Reading a nanobody interface with TrmO

The starting design was a 116-residue nanobody (VHH), modelled against the tRNA methyltransferase TrmO from a Rhodospirillaceae bacterium. All structures and outcomes here were computed, and none was measured in an assay.

Target: MPQTASVTYIGKIITPYQNTDQCPGQARPENGTCQIVVNEEFAPAIQGLKIGGHIQVLYWFNQADRTALQRIPKWSKNNEMRGVFSIRSPMRPNPIALSTVEIFAIDENILTVTSMDCIDGTPLLDIKPYINQLEK

Starting design: EVQLQASGGGLVQAGGSLRLSCAASRSLSDFIVMGWYRQAPGKQRELVASITSRGRTNYPDSVKGRFAISRDNAENTVYLQMNSLKPEDTAVYYCNTVNRRLESFWGQGTQVTVSS

This is the structural model for those sequences.
Amino acid sequence: MPQTASVTYIGKIITPYQNTDQCPGQARPENGTCQIVVNEEFAPAIQGLKIGGHIQVLYWFNQADRTALQRIPKWSKNNEMRGVFSIRSPMRPNPIALSTVEIFAIDENILTVTSMDCIDGTPLLDIKPYINQLEK
Amino acid sequence: EVQLQASGGGLVQAGGSLRLSCAASRSLSDFIVMGWYRQAPGKQRELVASITSRGRTNYPDSVKGRFAISRDNAENTVYLQMNSLKPEDTAVYYCNTVNRRLESFWGQGTQVTVSS
């Protein structure tokens, strides 16, 4: 059996989307803003983030099919089955989503950021700073 | 469980004002952030104002200086004062609250229509 570890949800993403049909296909500035609410016990970890900075947000698609290993991506032109690690399908063994967003406001444990592509209440896993030279 | 009742929408001429109300079934002290969102036809729902439990407010540039969010803890009500209204502000407006357990609650929408 594969070895496992547990993670703790450190917050939630608050969006106006109640189901996946309402979600945009990706995080984009023209879609407005949303809020990331970090649990109070983890709020000190926000220190050092700055308005105008960019962060990478890891969040959990808790409704995903975790048994999927191969899928035909929606953008496919040849209907080719691909391994889920070669595409950004939310249907994968660990449905961790990743978005890069800009911070527009920080108020204690609440970040106002570029609108994200997930339903309201999506669990937050982690926040990392965006470091341009590492992400190219 | 939290019930949110949004009201105060209506038809108003450009340059006019409206005040929206969101009455909560629980004390506002239970919430860490309260906000107003809007959705225009064919558009995504967007945040237009938020206020934290400590009173800090945030607005997108599209409404900054024209909209003001406030709260009345005695009435368990969150308000959105909308001034200098434009036709582009026409939308259904929704209130939202998030409690200390990070549970999110949404009210029914109230229609705001701004005629030119």
């Amino acid at each position: 059996m594969p070895q496992t570890a547990s993670v703790t949800y450190i917050g939630k993403i608050i969006t106006p989307y109640q189901n996946t049909d309402q979600c945009p296909g990706q995080a984009r500035p023209e879609n407005g803003t949303c809020q990331i609410v970090v649990n109070e016990e983890f709020a000190p970890a926000i220190q050092g983030l700055k308005i105008g900075g960019h962060i990478q947000v890891l969040y959990w698609f808790n409704q995903a099919d975790r048994t999927a290993l191969q899928r035909i991506p929606k953008w496919s032109k040849n209907n080719e089955m691909r391994g889920v690690f070669s595409i950004r399908s939310p249907m994968r063994p660990n449905p961790i989503a990743l978005s890069t967003v800009e911070i527009f406001a920080i108020d204690e444990n609440i970040l106002t950021v570029t609108s994200m592509d997930c339903i309201d209440g999506t669990p937050l896993l982690d926040i990392k700073p965006y470091i341009n030279q590492l992400e190219k | 469980e939290v019930q949110l009742q949004a009201s105060g929408g209506g038809l108003v001429q450009a340059g006019g004002s409206l005040r929206l109300s969101c009455a909560a079934s629980r004390s506002l002290s239970d919430f860490i952030v309260m906000g107003w969102y809007r959705q225009a036809p064919g558009k995504q729902r967007e945040l237009v104002a938020s206020i934290t439990s400590r009173g800090r407010t945030n607005y997108p540039d599209s409404v900054k200086g024209r909209f003001a969010i406030s709260r009345d803890n005695a009435e368990n009500t969150v308000y959105l004062q909308m001034n200098s209204l434009k036709p582009e502000d026409t939308a259904v407006y929704y209130c939202n609250t998030v409690n200390r357990r990070l549970e999110s609650f949404w009210g029914q929408g109230t229609q705001v229509t701004v005629s030119s």

Residues are numbered sequentially along each chain, without an antibody numbering scheme. The binder lay across several target strands and their neighboring loops. Its CDR1 touched target I110, CDR2 met target Q35, D107 and E108, and CDR3 reached from target K12 and I14 to E40 and D120. Framework residues Y37, R45 and W106 gathered around target P16. Each step altered the working design, the best found up to that point, and was compared with it.

Step 1. R54L in CDR2 was paired with R101N in CDR3. Binder R54 had formed a salt bridge with target E108, while R101 only grazed target K12. Computed binding went down, and the pair was dropped. The variant could not be placed reliably on the target. Losing a positive charge beside a glutamate was a plausible cause, but neither substitution was tested alone.

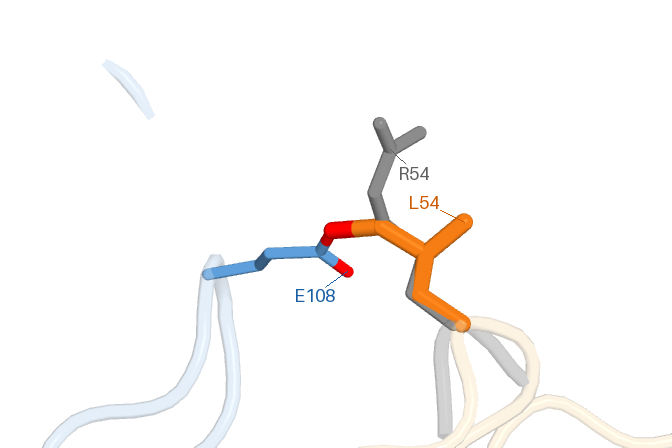
R54L beside target E108, with the old side chain in gray, the new one in orange and target residues in blue. Only one of the repeated predictions is pictured each time, with dashes for its possible hydrogen bonds; only those that persist from model to model count as bonds in the text.

Step 2. V33L lengthened a CDR1 side chain that rested against target I110. The variant ranked far higher and became the working design. Leucine kept that contact and also reached target Q35. Its extra carbon and more distant branch point probably let it fill space that valine had left open.

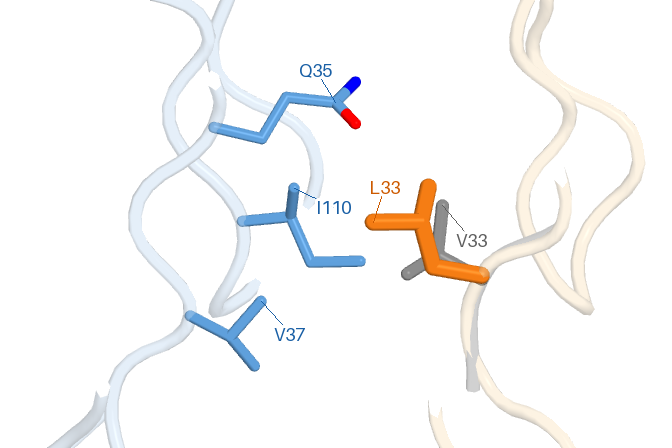
V33L with target Q35, V37 and I110.

Step 3. V98F put an aromatic ring in CDR3, where valine had lain against target I14. Computed binding fell sharply, so valine stayed. No dependable model of the complex emerged. Both side chains are hydrophobic, which suggested that the ring was too bulky for the site.

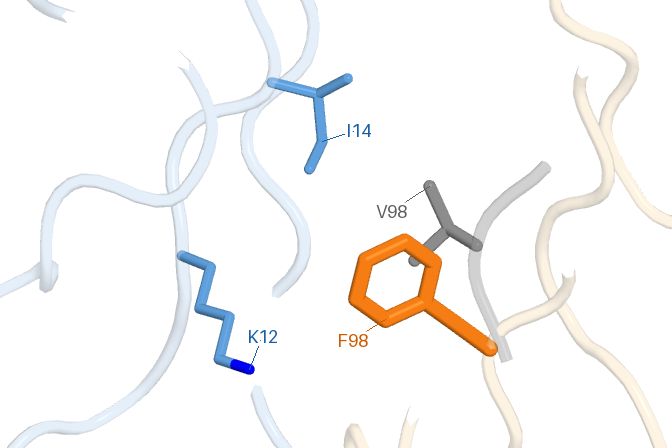
V98F near target K12 and I14.

Step 4. I32V removed a methyl group from a CDR1 residue in faint contact with target V37, N109 and I110. The ranking was essentially unchanged, and the substitution was not kept here. Valine still brushed target V37 and I110, while binder T52 lost its hydrogen bond to target D107. The methyl group apparently contributed little at such a loose contact.

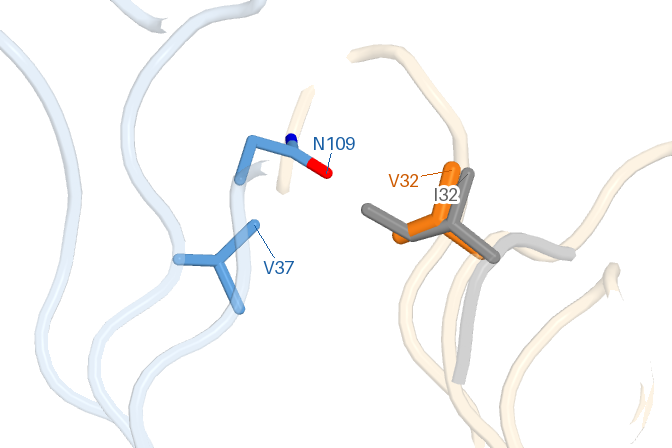
I32V near target V37 and N109.

Step 5. R56H replaced a CDR2 arginine that lay against target D107 and formed a salt bridge with it. Computed binding held about level, and arginine remained. Histidine, which is mostly uncharged at neutral pH, kept the contact without the salt bridge. That particular charge pair therefore seemed dispensable.

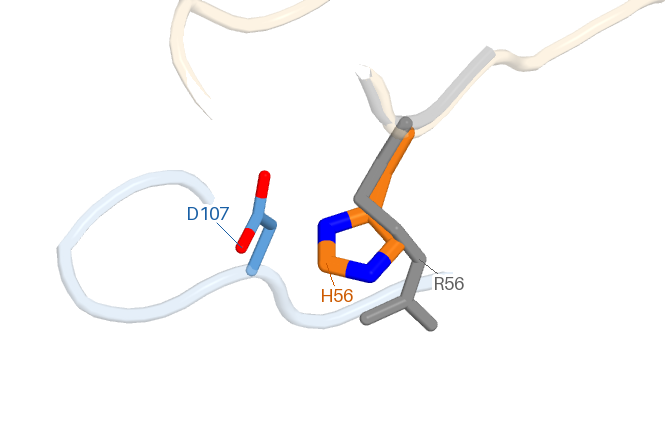
R56H beside target D107.

Step 6. L33I exchanged the CDR1 leucine touching target Q35 and I110 for its isomer. This design ranked lower and was set aside. Isoleucine touched the same residues, although framework Q44 lost contact with target Y17. The local contacts did not explain the drop. However, isoleucine and valine both branch at the beta carbon and both trailed leucine, so shape may have mattered.

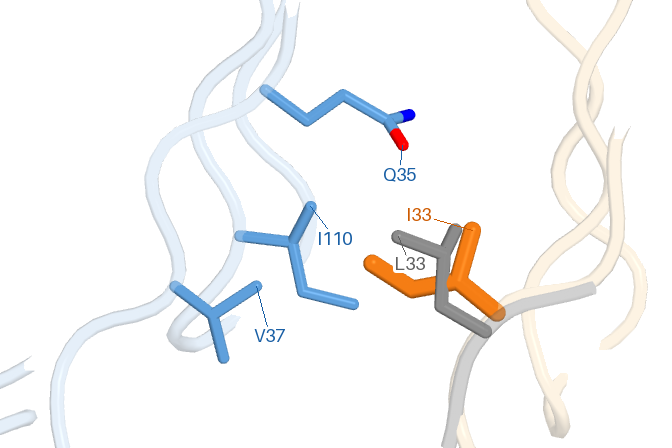
L33I with target Q35, V37 and I110.

Step 7. L102F enlarged a CDR3 residue nestled among target G11, K12, V37 and N39. A large drop in computed binding followed, and leucine was retained. The prediction gave no trustworthy placement of the binder. A rigid, flat ring probably could not fit the space that accommodated leucine.

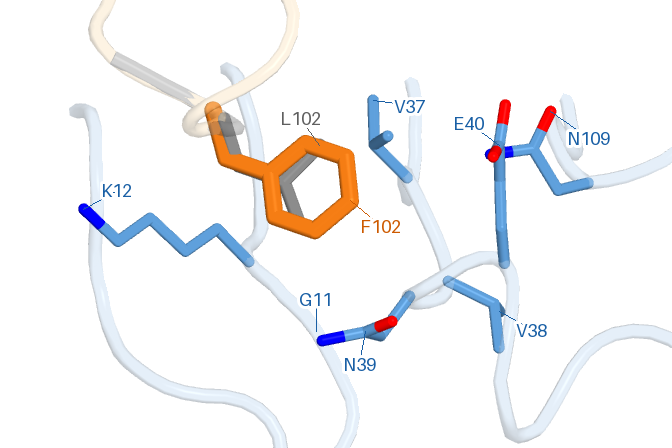
L102F amid target G11, K12, V37, V38, N39, E40 and N109.

Step 8. I32L came together with L102A. Binder I32 had skimmed target V37, N109 and I110, and L102 had sat among target G11, K12, V37 and N39. The pair ranked lower and was discarded. L32 now leaned on target I110, while A102 kept target K12 and V37 but lost G11 and N39. Alanine may have underfilled its site, though the effects of the two substitutions could not be separated.

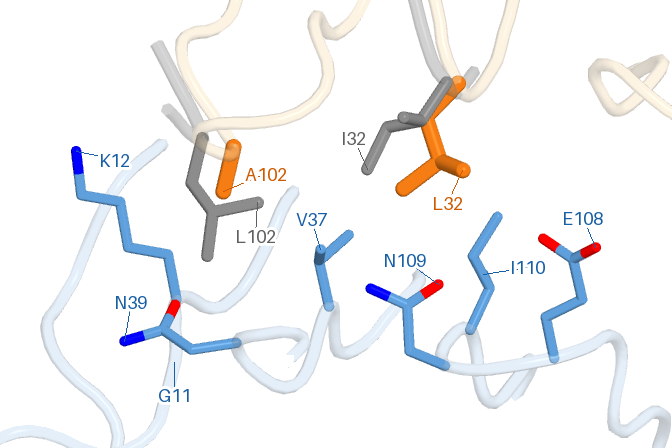
L102A and I32L with target G11, K12, V37, N39, E108, N109 and I110.

Step 9. I32V returned, this time with R56K. The isoleucine had lightly touched target V37, N109 and I110, and the arginine had made a salt bridge with target D107. Computed binding went up, and both substitutions entered the working design. V32 remained peripheral, and K56 touched target D107 without a salt bridge. Nearby, binder R54 gained contact with target D107 and a hydrogen bond to N109. Since I32V alone had been neutral, the gain probably came from lysine or from the combination, perhaps by letting R54 settle closer to the target.

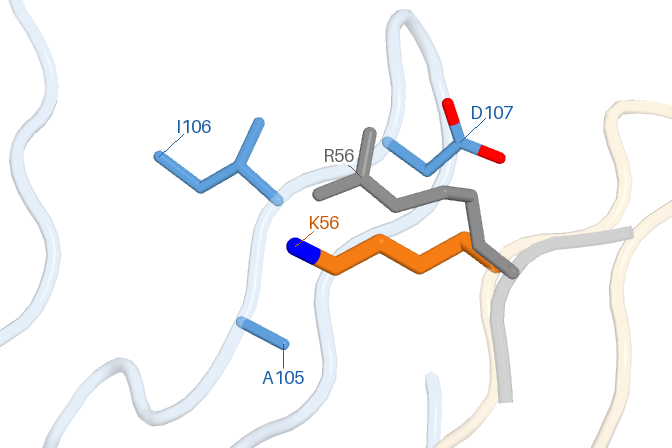
R56K near target A105, I106 and D107.

Step 10. V98S placed a small polar side chain where the CDR3 valine met target I14. The variant ranked far lower and was not carried forward. Its position on the target could not be predicted with confidence. Serine offers little nonpolar surface to an isoleucine. Taken with step 3, this suggested that the site needed a side chain both hydrophobic and compact.

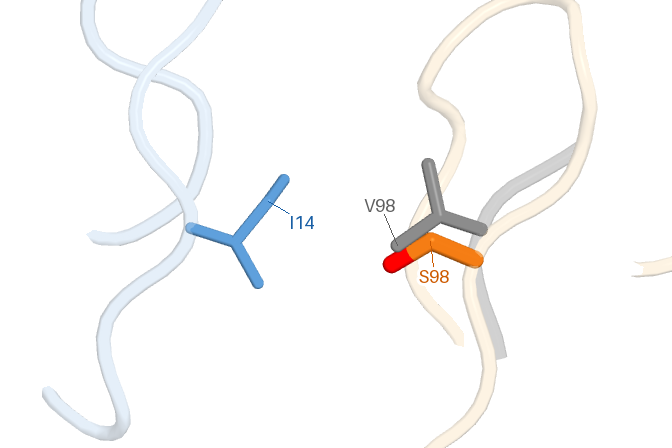
V98S beside target I14.

Step 11. N58F changed a CDR2 asparagine that had only glancing contact with target Q35, A105 and T112. This design ranked higher and took over as the working design. The ring settled against target T33, F104 and T112. An aromatic side chain and threonine methyl groups offer nonpolar surface, which phenylalanine probably covered better than asparagine had. Unlike positions 98 and 102, this one appeared to have room for a ring.

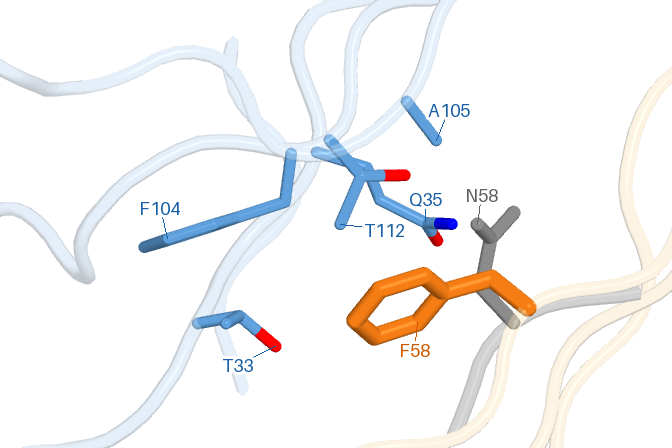
N58F with target T33, Q35, F104, A105 and T112.

Step 12. T52A shortened a CDR2 threonine that hydrogen-bonded to target D107 and lay against both D107 and I110. Computed binding went down, so threonine was kept. Alanine, lacking a hydroxyl, made no such bond and hardly reached either residue. Binder R54 also lost its contacts with target D107, including a salt bridge and a backbone hydrogen bond, although F58 gained contact with target A105. Threonine thus seemed to support its neighbor as well as making contacts of its own.

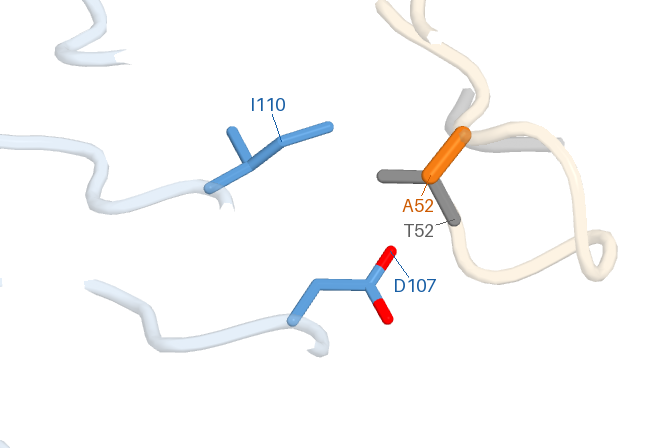
T52A near target D107 and I110.

Step 13. F58S removed the CDR2 ring from its place against target T33, F104 and T112. The ranking dropped steeply, and phenylalanine stayed. Serine merely brushed target A105 and T112, and binder R100 lost its salt bridge to target E40. Both small polar residues tried at position 58 trailed phenylalanine, supporting the inference that covering this patch mattered.

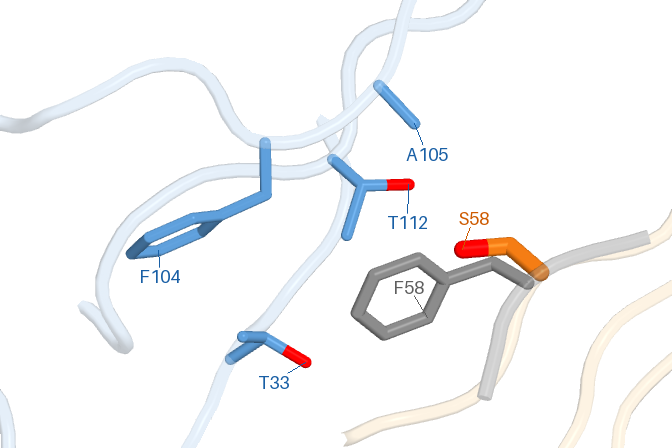
F58S with target T33, F104, A105 and T112.

Step 14. L102I altered the branching of the CDR3 residue enclosed by target G11, K12, V37 and N39. Computed binding stayed about the same, and the working design kept leucine. Isoleucine held all those contacts and made a backbone hydrogen bond to target K12, while framework Q44 lost one to the backbone of target Q22. Here, in contrast to position 33, aliphatic size seemed to matter more than branching.

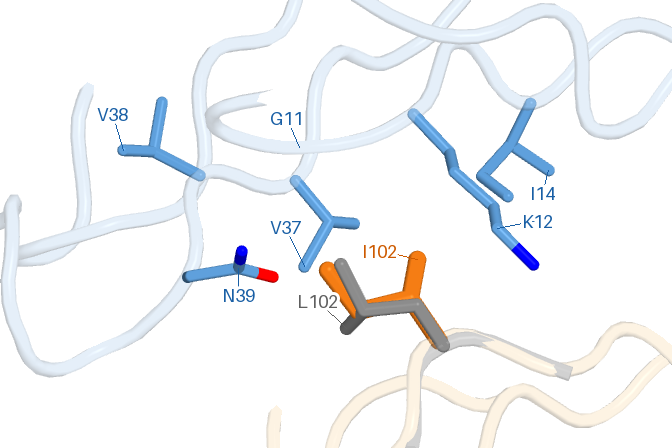
L102I amid target G11, K12, I14, V37, V38 and N39.

Step 15. D30E lengthened an acidic CDR1 residue that had no persistent contact with the target. The two designs ranked about equally, and aspartate remained. Glutamate made no lasting contact either, as might be expected of a conservative change outside the interface.

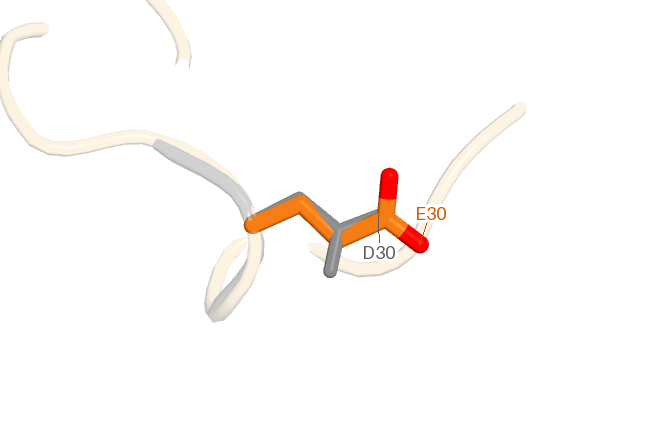
D30E, with no target residue close enough to be drawn.

The best design overall was the one reached in step 11, carrying I32V, V33L, R56K and N58F. It ranked far higher than the starting design, and its interface was predicted with confidence.

Final design: EVQLQASGGGLVQAGGSLRLSCAASRSLSDFVLMGWYRQAPGKQRELVASITSRGKTFYPDSVKGRFAISRDNAENTVYLQMNSLKPEDTAVYYCNTVNRRLESFWGQGTQVTVSS

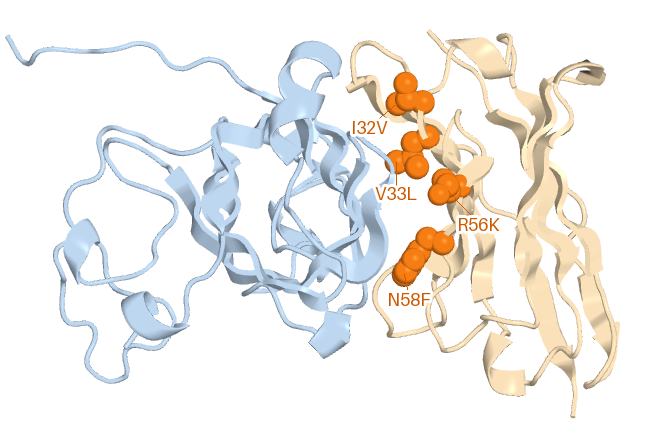
The final complex, with the target in pale blue, the binder in pale orange and side chains that differ from the start as orange spheres.

For this target, the predictions favored nonpolar side chains matched to the space available. On the binder, that meant leucine at 33 against target Q35 and I110, phenylalanine at 58 over target T33, F104 and T112, compact valine at 98 against target I14, and leucine or isoleucine at 102 among target G11, K12, V37 and N39.

Around target D107 and E108, they favored threonine at binder position 52 and probably arginine at 54. Lysine at 56 did well alongside V32, without needing a salt bridge. The framework contacts with target P16, the bridge from binder R100 to target E40, and the hydrogen bonds from binder S50 to target Q35 and from S104 and W106 to target D120 appeared in both the starting and final models, but were never tested directly.

The predictions argued against phenylalanine at binder positions 98 or 102, small polar residues at 58 or 98, beta-branched residues at 33, and alanine at 52.